# Designing a minibinder for a Fusobacterium DUF4907 protein

The target is a DUF4907 domain-containing protein from Fusobacterium, possibly just one domain of it.

Target sequence: MKKILGILTLGAILLGCNNQKVKEYQGVYTYGHEVRIFQDTKSNQGYWLYSDDDTLESLNRKLREEIETKGAVYPEVKLIIKGIDEGKATNGLAEPNDRKMKVIEYRIIDK

Starting binder sequence: MRAYVFFQLDGRAYRGIATLEDGRLRIEATPVLDPDAEPLVLDAPAPDPKLFEEPSSRDFHALLKALFGGRKKPSQARMPPLPQ

All structures here are models, and every verdict on binding is a prediction drawn from them, not a measurement.

## Arg78Tyr

Binder Arg78, on strand 5, hydrogen-bonds to the backbone of target Leu93. What happens with an aromatic ring in its place?

Prediction: The replacement is expected to enhance affinity, and this variant becomes the parent, the design that new variants are built on and compared with. Tyr78 packs against target Glu34 and Trp48 and hydrogen-bonds to the Glu34 backbone. Its ring probably helps by burying more surface.

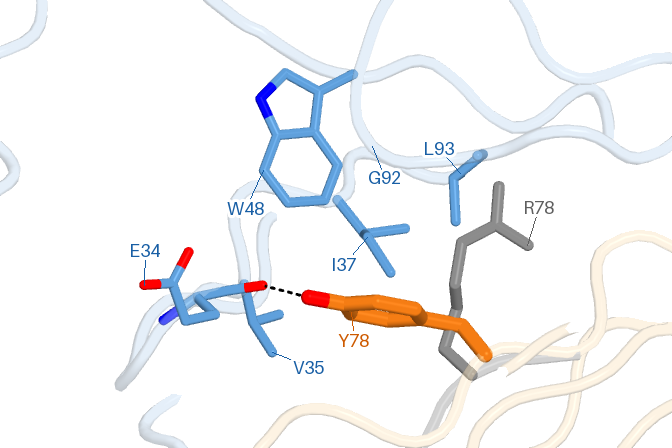
Arg78Tyr near target Glu34, Trp48 and Leu93, with the old side chain overlaid in gray, the new one in orange and target residues in blue. Throughout, dashed lines are the polar contacts of just the one model drawn; some don't hold up in repeat predictions, and the text doesn't count them.

## Gln8Arg and Leu33Asp

Binder Gln8 hydrogen-bonds to the backbone of target Asn44, while the binder's loop residue Leu33 rests against target Val28, Gln39, Thr41 and Asn44. How does the interface respond to a charge at each position?

Prediction: Predicted affinity decreases sharply, and the parent stays. The variant has no reliable modeled pose, so its contacts cannot be read. Burying aspartate where leucine sat is a plausible cost, but Arg8 may also be responsible.

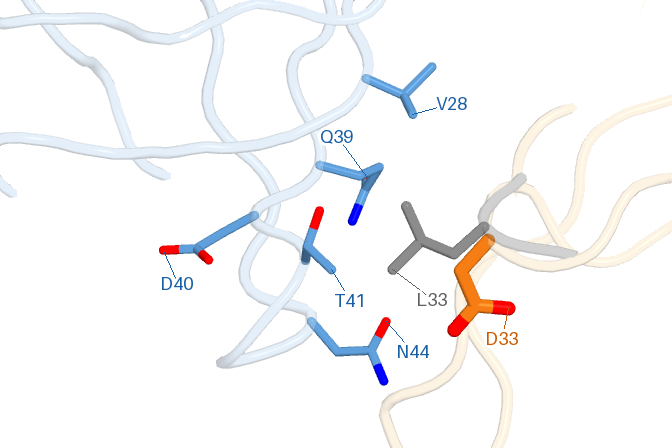
Leu33Asp overlaid on the parent's pose, near target Val28, Gln39, Thr41 and Asn44.

## Arg15Ile and Pro80Met

Binder Arg15, on strand 2, forms a salt bridge with target Glu76, and binder Pro80, on strand 5, touches target Val35. What do two hydrophobic replacements do?

Prediction: The predicted effect is negative, so neither is kept. The binder shifts, bringing Ile15 against target Tyr74 and Met80 against target His33 and Val73. The new packing may not repay the lost salt bridge, though the two replacements cannot be judged separately.

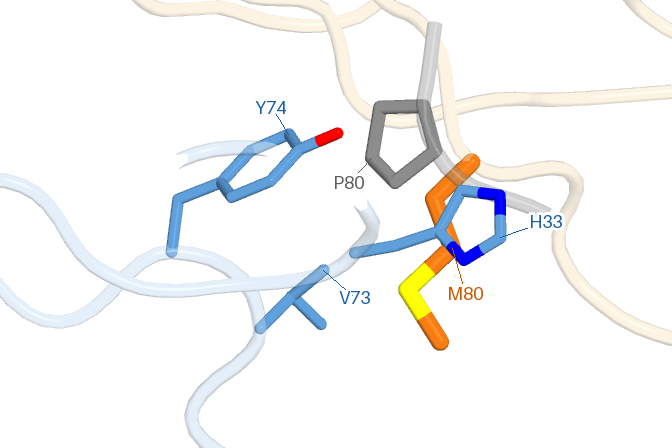
Pro80Met near target His33, Val73 and Tyr74, with the parent laid onto the new pose.

## Gln76Ala and Pro80His

The binder's loop residue Gln76 lies against target Asn97 and Asp98, hydrogen-bonding to the latter. Binder Pro80 touches target Val35. What follows from shortening the first and enlarging the second?

Prediction: The pair gives a predicted gain and is carried forward. Ala76 only grazes the target, but the pose shifts, with His80 meeting target Val73 and Tyr74 and binder Tyr78 also reaching Tyr74. The backbone of binder Gly11 and binder Gln8 gain hydrogen bonds to target Gln39. Closer packing around Tyr74 may explain the gain, which cannot be assigned to either replacement alone.

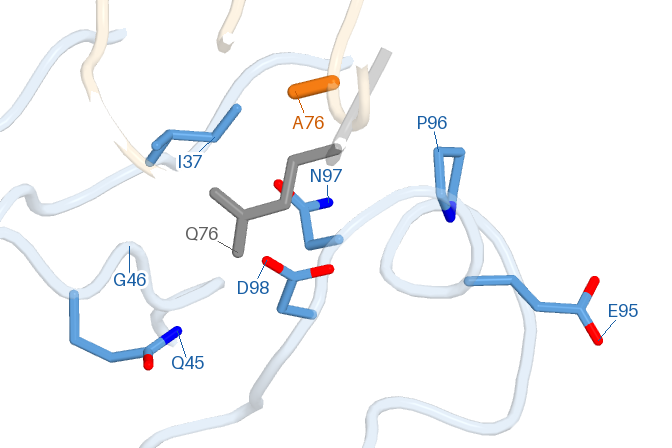
Gln76Ala near target Ile37, Pro96, Asn97 and Asp98.

## Phe6Leu

Binder Phe6, on strand 1, packs against target Thr30, Ile37 and Tyr74. How does a smaller, branched hydrophobe compare?

Prediction: Predicted affinity increases, and Leu6 joins the parent. It keeps Thr30 and Tyr74 but no longer reaches Ile37. The contacts alone do not explain the gain; perhaps leucine fits with less crowding.

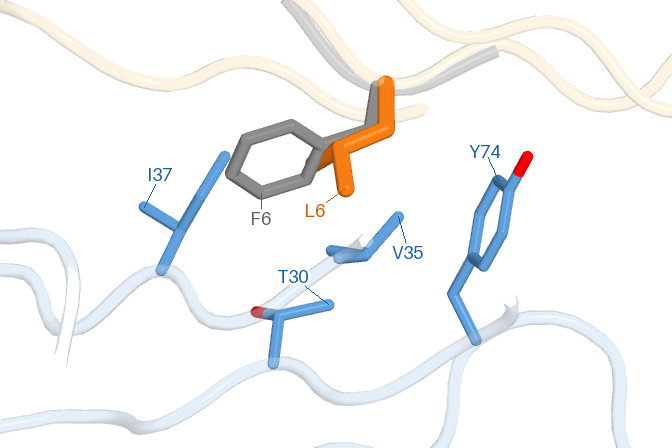
Phe6Leu beside target Thr30, Val35, Ile37 and Tyr74.

## Tyr78Met

Binder Tyr78 now sits against target Val35, Ile37 and Tyr74. What if a flexible nonpolar chain takes over from the ring?

Prediction: The variant shows a large predicted loss, and tyrosine stays. Met78 touches target Glu34 and Val35 but gives up Ile37 and Tyr74. In this parent, hydrophobicity alone seems insufficient without the ring's reach across that patch.

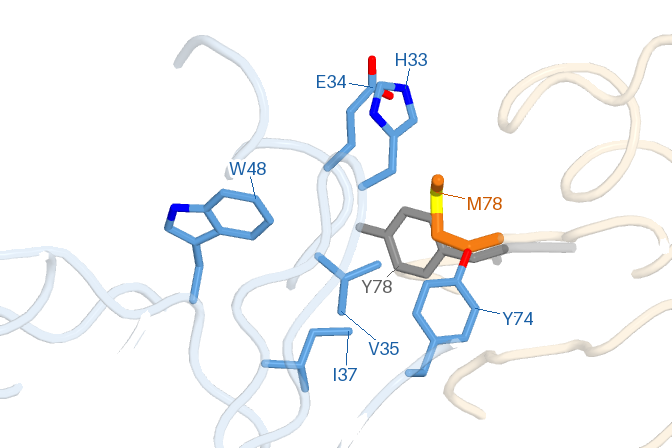
Tyr78Met among target Glu34, Val35, Ile37 and Tyr74.

## Tyr4Leu

Binder Tyr4, on strand 1, packs against the target's loop residues Val73 and Tyr74. What does leucine do here?

Prediction: The replacement is predicted to be tolerated, with affinity about unchanged, and is not adopted. Leu4 keeps both contacts, suggesting that an aromatic ring is dispensable. Binder Arg15 gains hydrogen bonds to the backbone of the same two residues, without a net predicted benefit.

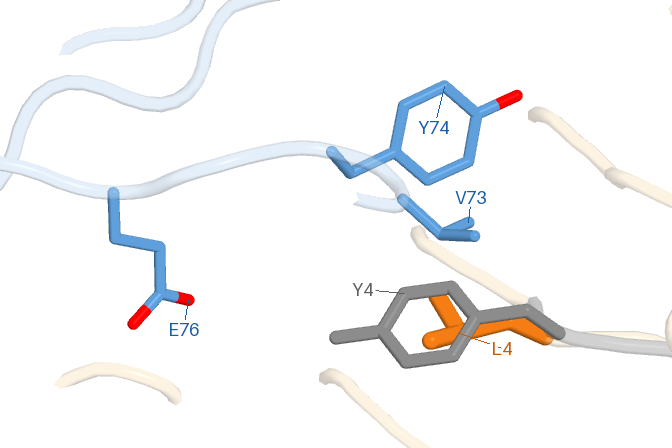
Tyr4Leu beside target Val73, Tyr74 and Glu76.

## Leu82Val

Leu82, in a loop near the binder's C-terminus, just brushes target Val73. What comes of shortening it?

Prediction: Predicted affinity holds about level, and the parent stays. Val82 has no persistent target contact. Binder Arg15 again bonds to the backbone of target Val73 and Tyr74, while binder Tyr4 loses its packing on Tyr74. Position 82 probably contributes little.

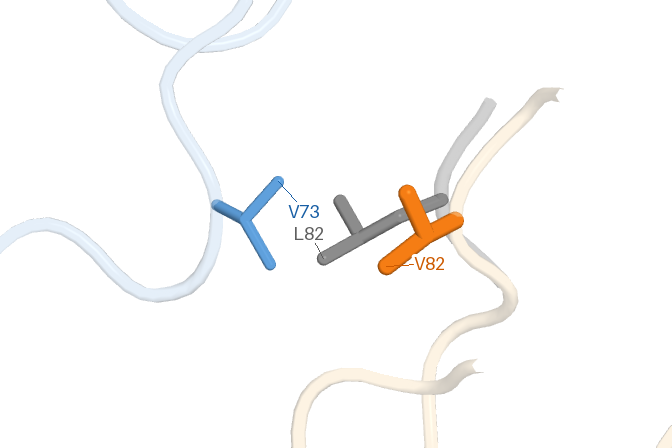
Leu82Val near target Val73.

## Gln8Met

Binder Gln8, on strand 1, now packs against target Ile37. How does a nonpolar side chain of similar length fare?

Prediction: The replacement is expected to reduce affinity and is set aside. Met8 still touches Ile37, binder Leu6 gains target Val35, and the backbone of binder Ala13 hydrogen-bonds to target Gln39. These contacts do not account for the loss.

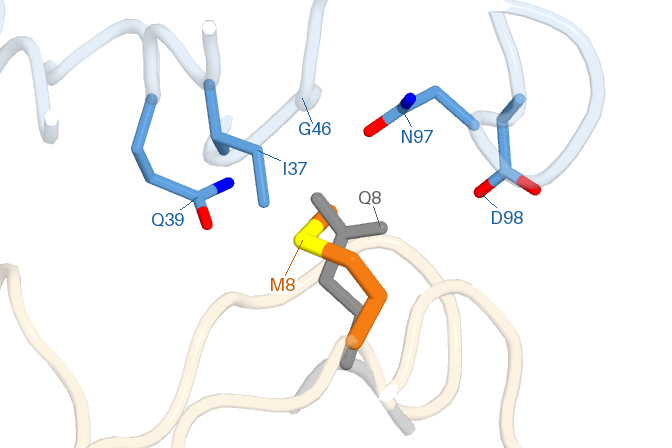
Gln8Met near target Ile37, Gln39, Gly46 and Asp98.

## Tyr78Arg

Binder Tyr78 covers target Val35, Ile37 and Tyr74. What does the original arginine do in the current parent?

Prediction: It is predicted to be strongly damaging, so tyrosine stays. Arg78 hydrogen-bonds to the backbone of target Glu34 and packs against target Val35 and Pro96. Like methionine at this position, it leaves Ile37 and Tyr74, which may be the shared cost.

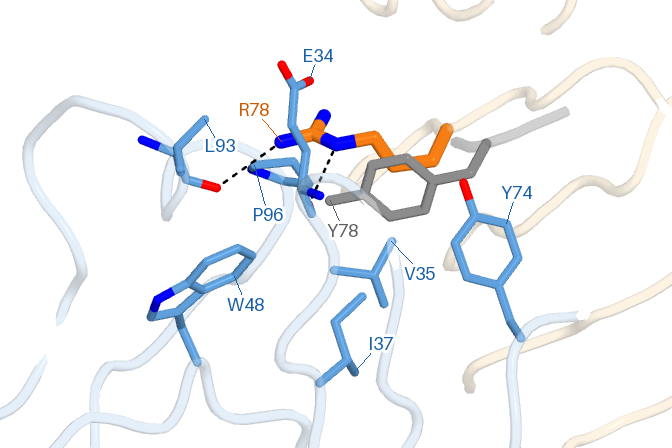
Tyr78Arg near target Glu34, Val35, Ile37, Tyr74 and Pro96.

## Gln8Met and Tyr78Arg

Binder Gln8 touches target Ile37, and binder Tyr78 touches target Val35, Ile37 and Tyr74. What happens when the last two replacements are made together?

Prediction: The predicted effect is positive, although each alone gives a predicted loss, and both enter the parent. Met8 spans target Ile37 and Asp98. Arg78 bonds to the Glu34 backbone and this time packs against Tyr74 as well as Glu34 and Val35. Binder Gly11 forms a backbone-to-backbone hydrogen bond with target Gly46, and the binder Ala13 backbone bonds to target Gln39.

The two side chains may together allow a seating that neither supports alone. Adding up single effects would miss this result.

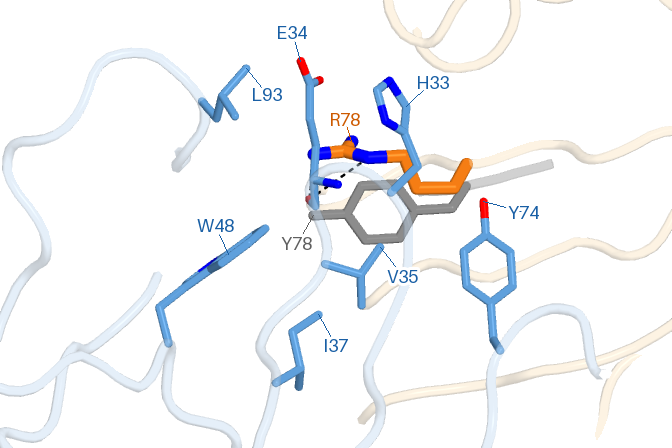
Tyr78Arg in the double variant, near target Glu34, Val35, Ile37 and Tyr74.

## Ala66Glu

Binder Ala66, on helix 2, has no lasting contact with the target. What does a negative charge here do?

Prediction: The predicted effect is essentially neutral, and alanine stays. Glu66 also makes no lasting contact, so it probably lies too far away to matter.

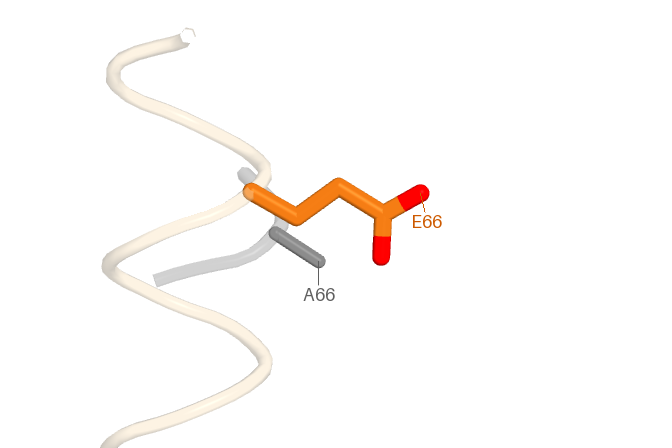
Ala66Glu, with no target residue close enough to be drawn.

## Leu6Met and Arg12Tyr

Binder Leu6 now packs against target Thr30 and Val35, and binder Arg12, on strand 2, against target Asn44. How do a longer hydrophobe and an aromatic ring compare?

Prediction: Predicted affinity decreases steeply, and both are dropped. Met6 adds target Ile37, Tyr12 keeps Asn44, and binder Arg78 gains a salt bridge to target Glu34. However, binder Met8 loses target Asp98 and binder Leu33 loses target Thr41. These exchanges do not clearly explain so large a loss, and either replacement could be responsible.

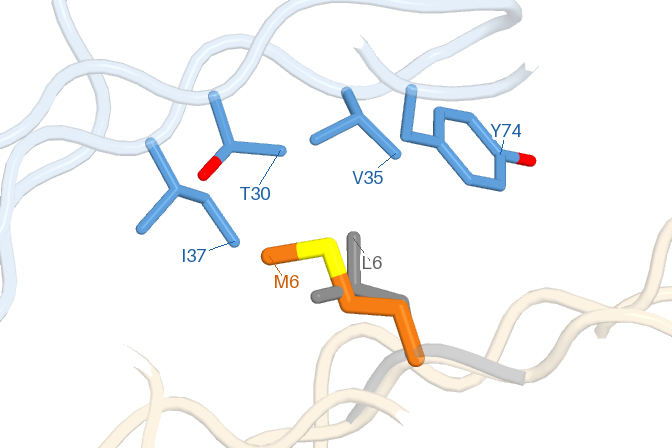
Leu6Met beside target Thr30, Val35, Ile37 and Tyr74.

## Tyr4Glu and Gly11Asp

Binder Tyr4 packs against target Val73 and Tyr74, while the binder's loop residue Gly11 bonds through its backbone to target Gln39 and Gly46. What is the effect of two acidic side chains?

Prediction: The pair is expected to reduce affinity, and the parent stays. Glu4 keeps both contacts but brings charge to a largely nonpolar spot. Asp11 keeps the backbone bonds and touches target Gln45, yet lies near the like-charged target Asp98. Either mismatch could contribute, as could binder Arg78 slipping off Tyr74.

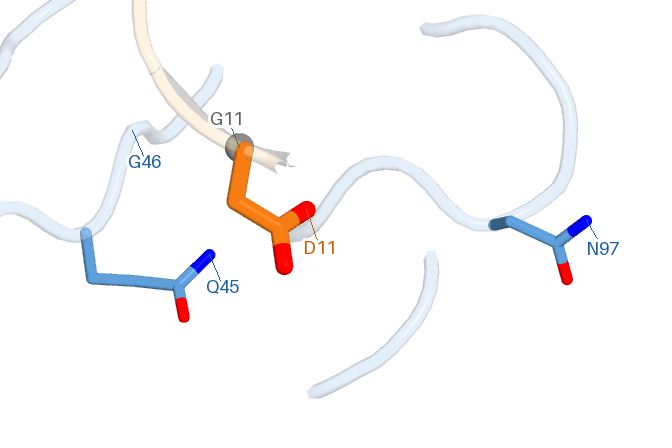
Gly11Asp near target Gln45, Gly46 and Asn97.

## Tyr4Asp and Pro74Lys

Binder Tyr4 rests on target Val73 and Tyr74, whereas the binder's own Pro74, in a loop, makes no regular target contact. What about a short acid at the first position and a long base at the second?

Prediction: The result is a large predicted loss, and neither is kept. Asp4 retains only Val73, and Lys74 merely skims target Asn97 and Asp98. Neighboring binder Ser75 loses its hydrogen bond to Asp98. Thinner packing at position 4 and a loop loosened by removing proline are both possible causes.

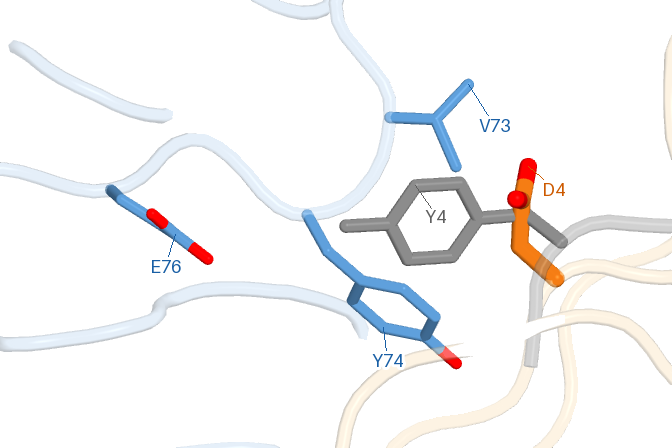
Tyr4Asp beside target Val73, Tyr74 and Glu76.

## Tyr4Leu with Met8 and Arg78 present

Binder Tyr4 still packs against target Val73 and Tyr74. How does leucine fare now that the parent carries Met8 and Arg78?

Prediction: This time it is predicted to be advantageous, and it is carried forward. Leu4 keeps both contacts, binder His80 gains packing on Tyr74, and binder Arg15 bonds to the backbone of Val73 and Tyr74. Those Arg15 bonds also appear in neutral and weaker variants, so they cannot be the whole explanation. The smaller side chain may let this parent close more snugly around the target loop.

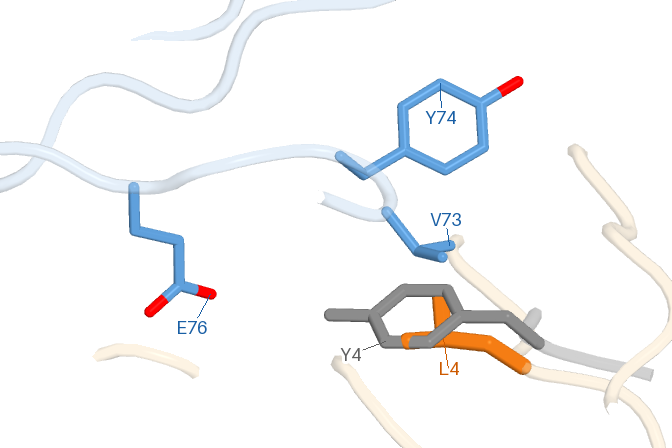
Tyr4Leu in the parent carrying Met8 and Arg78, beside target Val73, Tyr74 and Glu76.

## His61Leu

Binder His61, on helix 2, is not in steady contact with the target. What does a hydrophobic replacement do?

Prediction: Predicted affinity is about the same, and histidine stays. Leu61 makes only a glancing contact with target Glu95, probably too little to count.

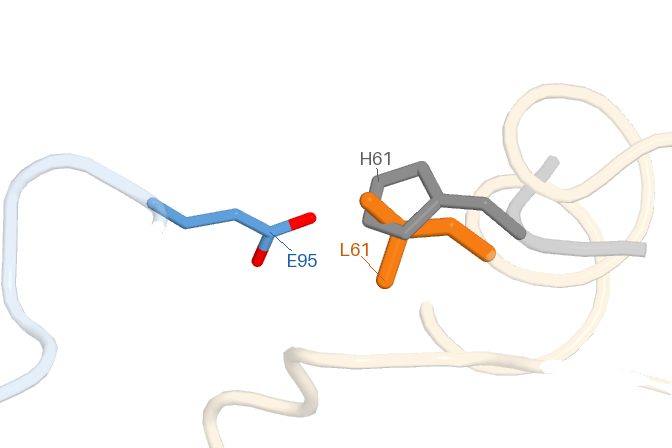
His61Leu near target Glu95.

## Gly11Met and Pro74Asp

The backbone of binder Gly11 hydrogen-bonds to target Gln39 and Gly46, and binder Pro74 has no steady partner on the target. What happens when both loop residues change?

Prediction: The pair is expected to reduce affinity greatly and is not kept. Met11 retains the Gln39 bond but loses Gly46. Asp74 gains packing on target Pro96 and a backbone bond to target Asn97, while binder Met8 loses target Ile37 and Asp98, and binder Ser75 loses its Asp98 bond. Glycine and proline may shape these loops for their neighbors, though their separate roles are untested.

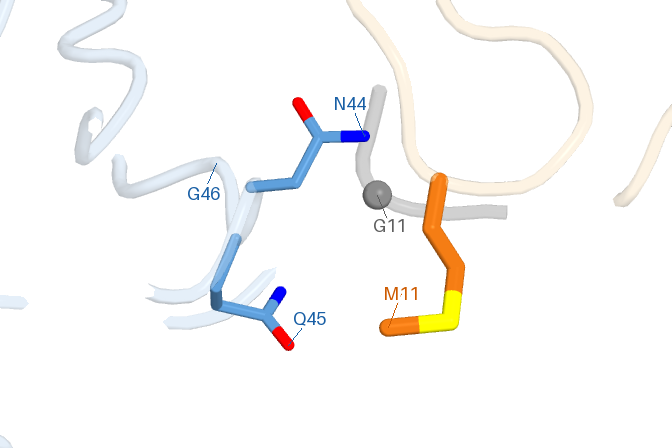
Gly11Met near target Asn44, Gln45 and Gly46.

## What this target wants from a binder

The best design overall carries Tyr4Leu, Phe6Leu, Gln8Met, Gln76Ala and Pro80His, with position 78 back at arginine. Its predicted affinity is far higher than that of the starting binder, and its interface is modeled with confidence.

Final binder sequence: MRALVLFMLDGRAYRGIATLEDGRLRIEATPVLDPDAEPLVLDAPAPDPKLFEEPSSRDFHALLKALFGGRKKPSAARMHPLPQ

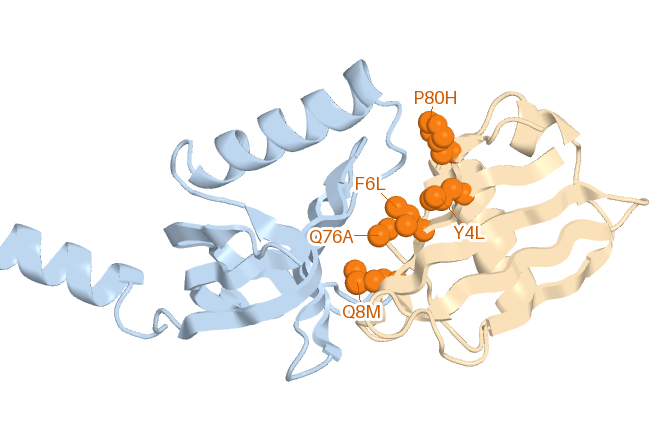
The final complex, with the target in pale blue, the binder in pale orange and side chains that differ from the start as orange spheres.

The predictions favor a row of aliphatic side chains on binder strand 1: Leu4 on target Val73 and Tyr74, Leu6 on Thr30, Val35 and Tyr74, and Met8 on Ile37, Gly46 and Asp98. Binder His80 adds a ring against Val73 and Tyr74, alongside a small Ala76 that touches target Trp48. Binder Val32 and Leu33 cover target Val28.

Position 78 seems to need a side chain that reaches target Tyr74. The predictions favor tyrosine when the binder has Gln8, and favor arginine paired with Met8 over that combination, so these positions are best chosen together.

The polar anchors in the favored model are binder Arg15, which pairs with target Glu76 and bonds to the backbone of Val73 and Tyr74, the backbones of binder Gly11 and Ala13 at target Gln39, Gly11 again at Gly46, and binder Ser75 at target Asp98.

The predictions disfavor variants with acids at binder positions 4, 11 or 33, and those that replace Gly11, Arg12, Arg15 or Pro74, although all of that evidence comes from paired replacements. The changes tried at peripheral positions 61, 66 and 82 leave predicted affinity about where it was.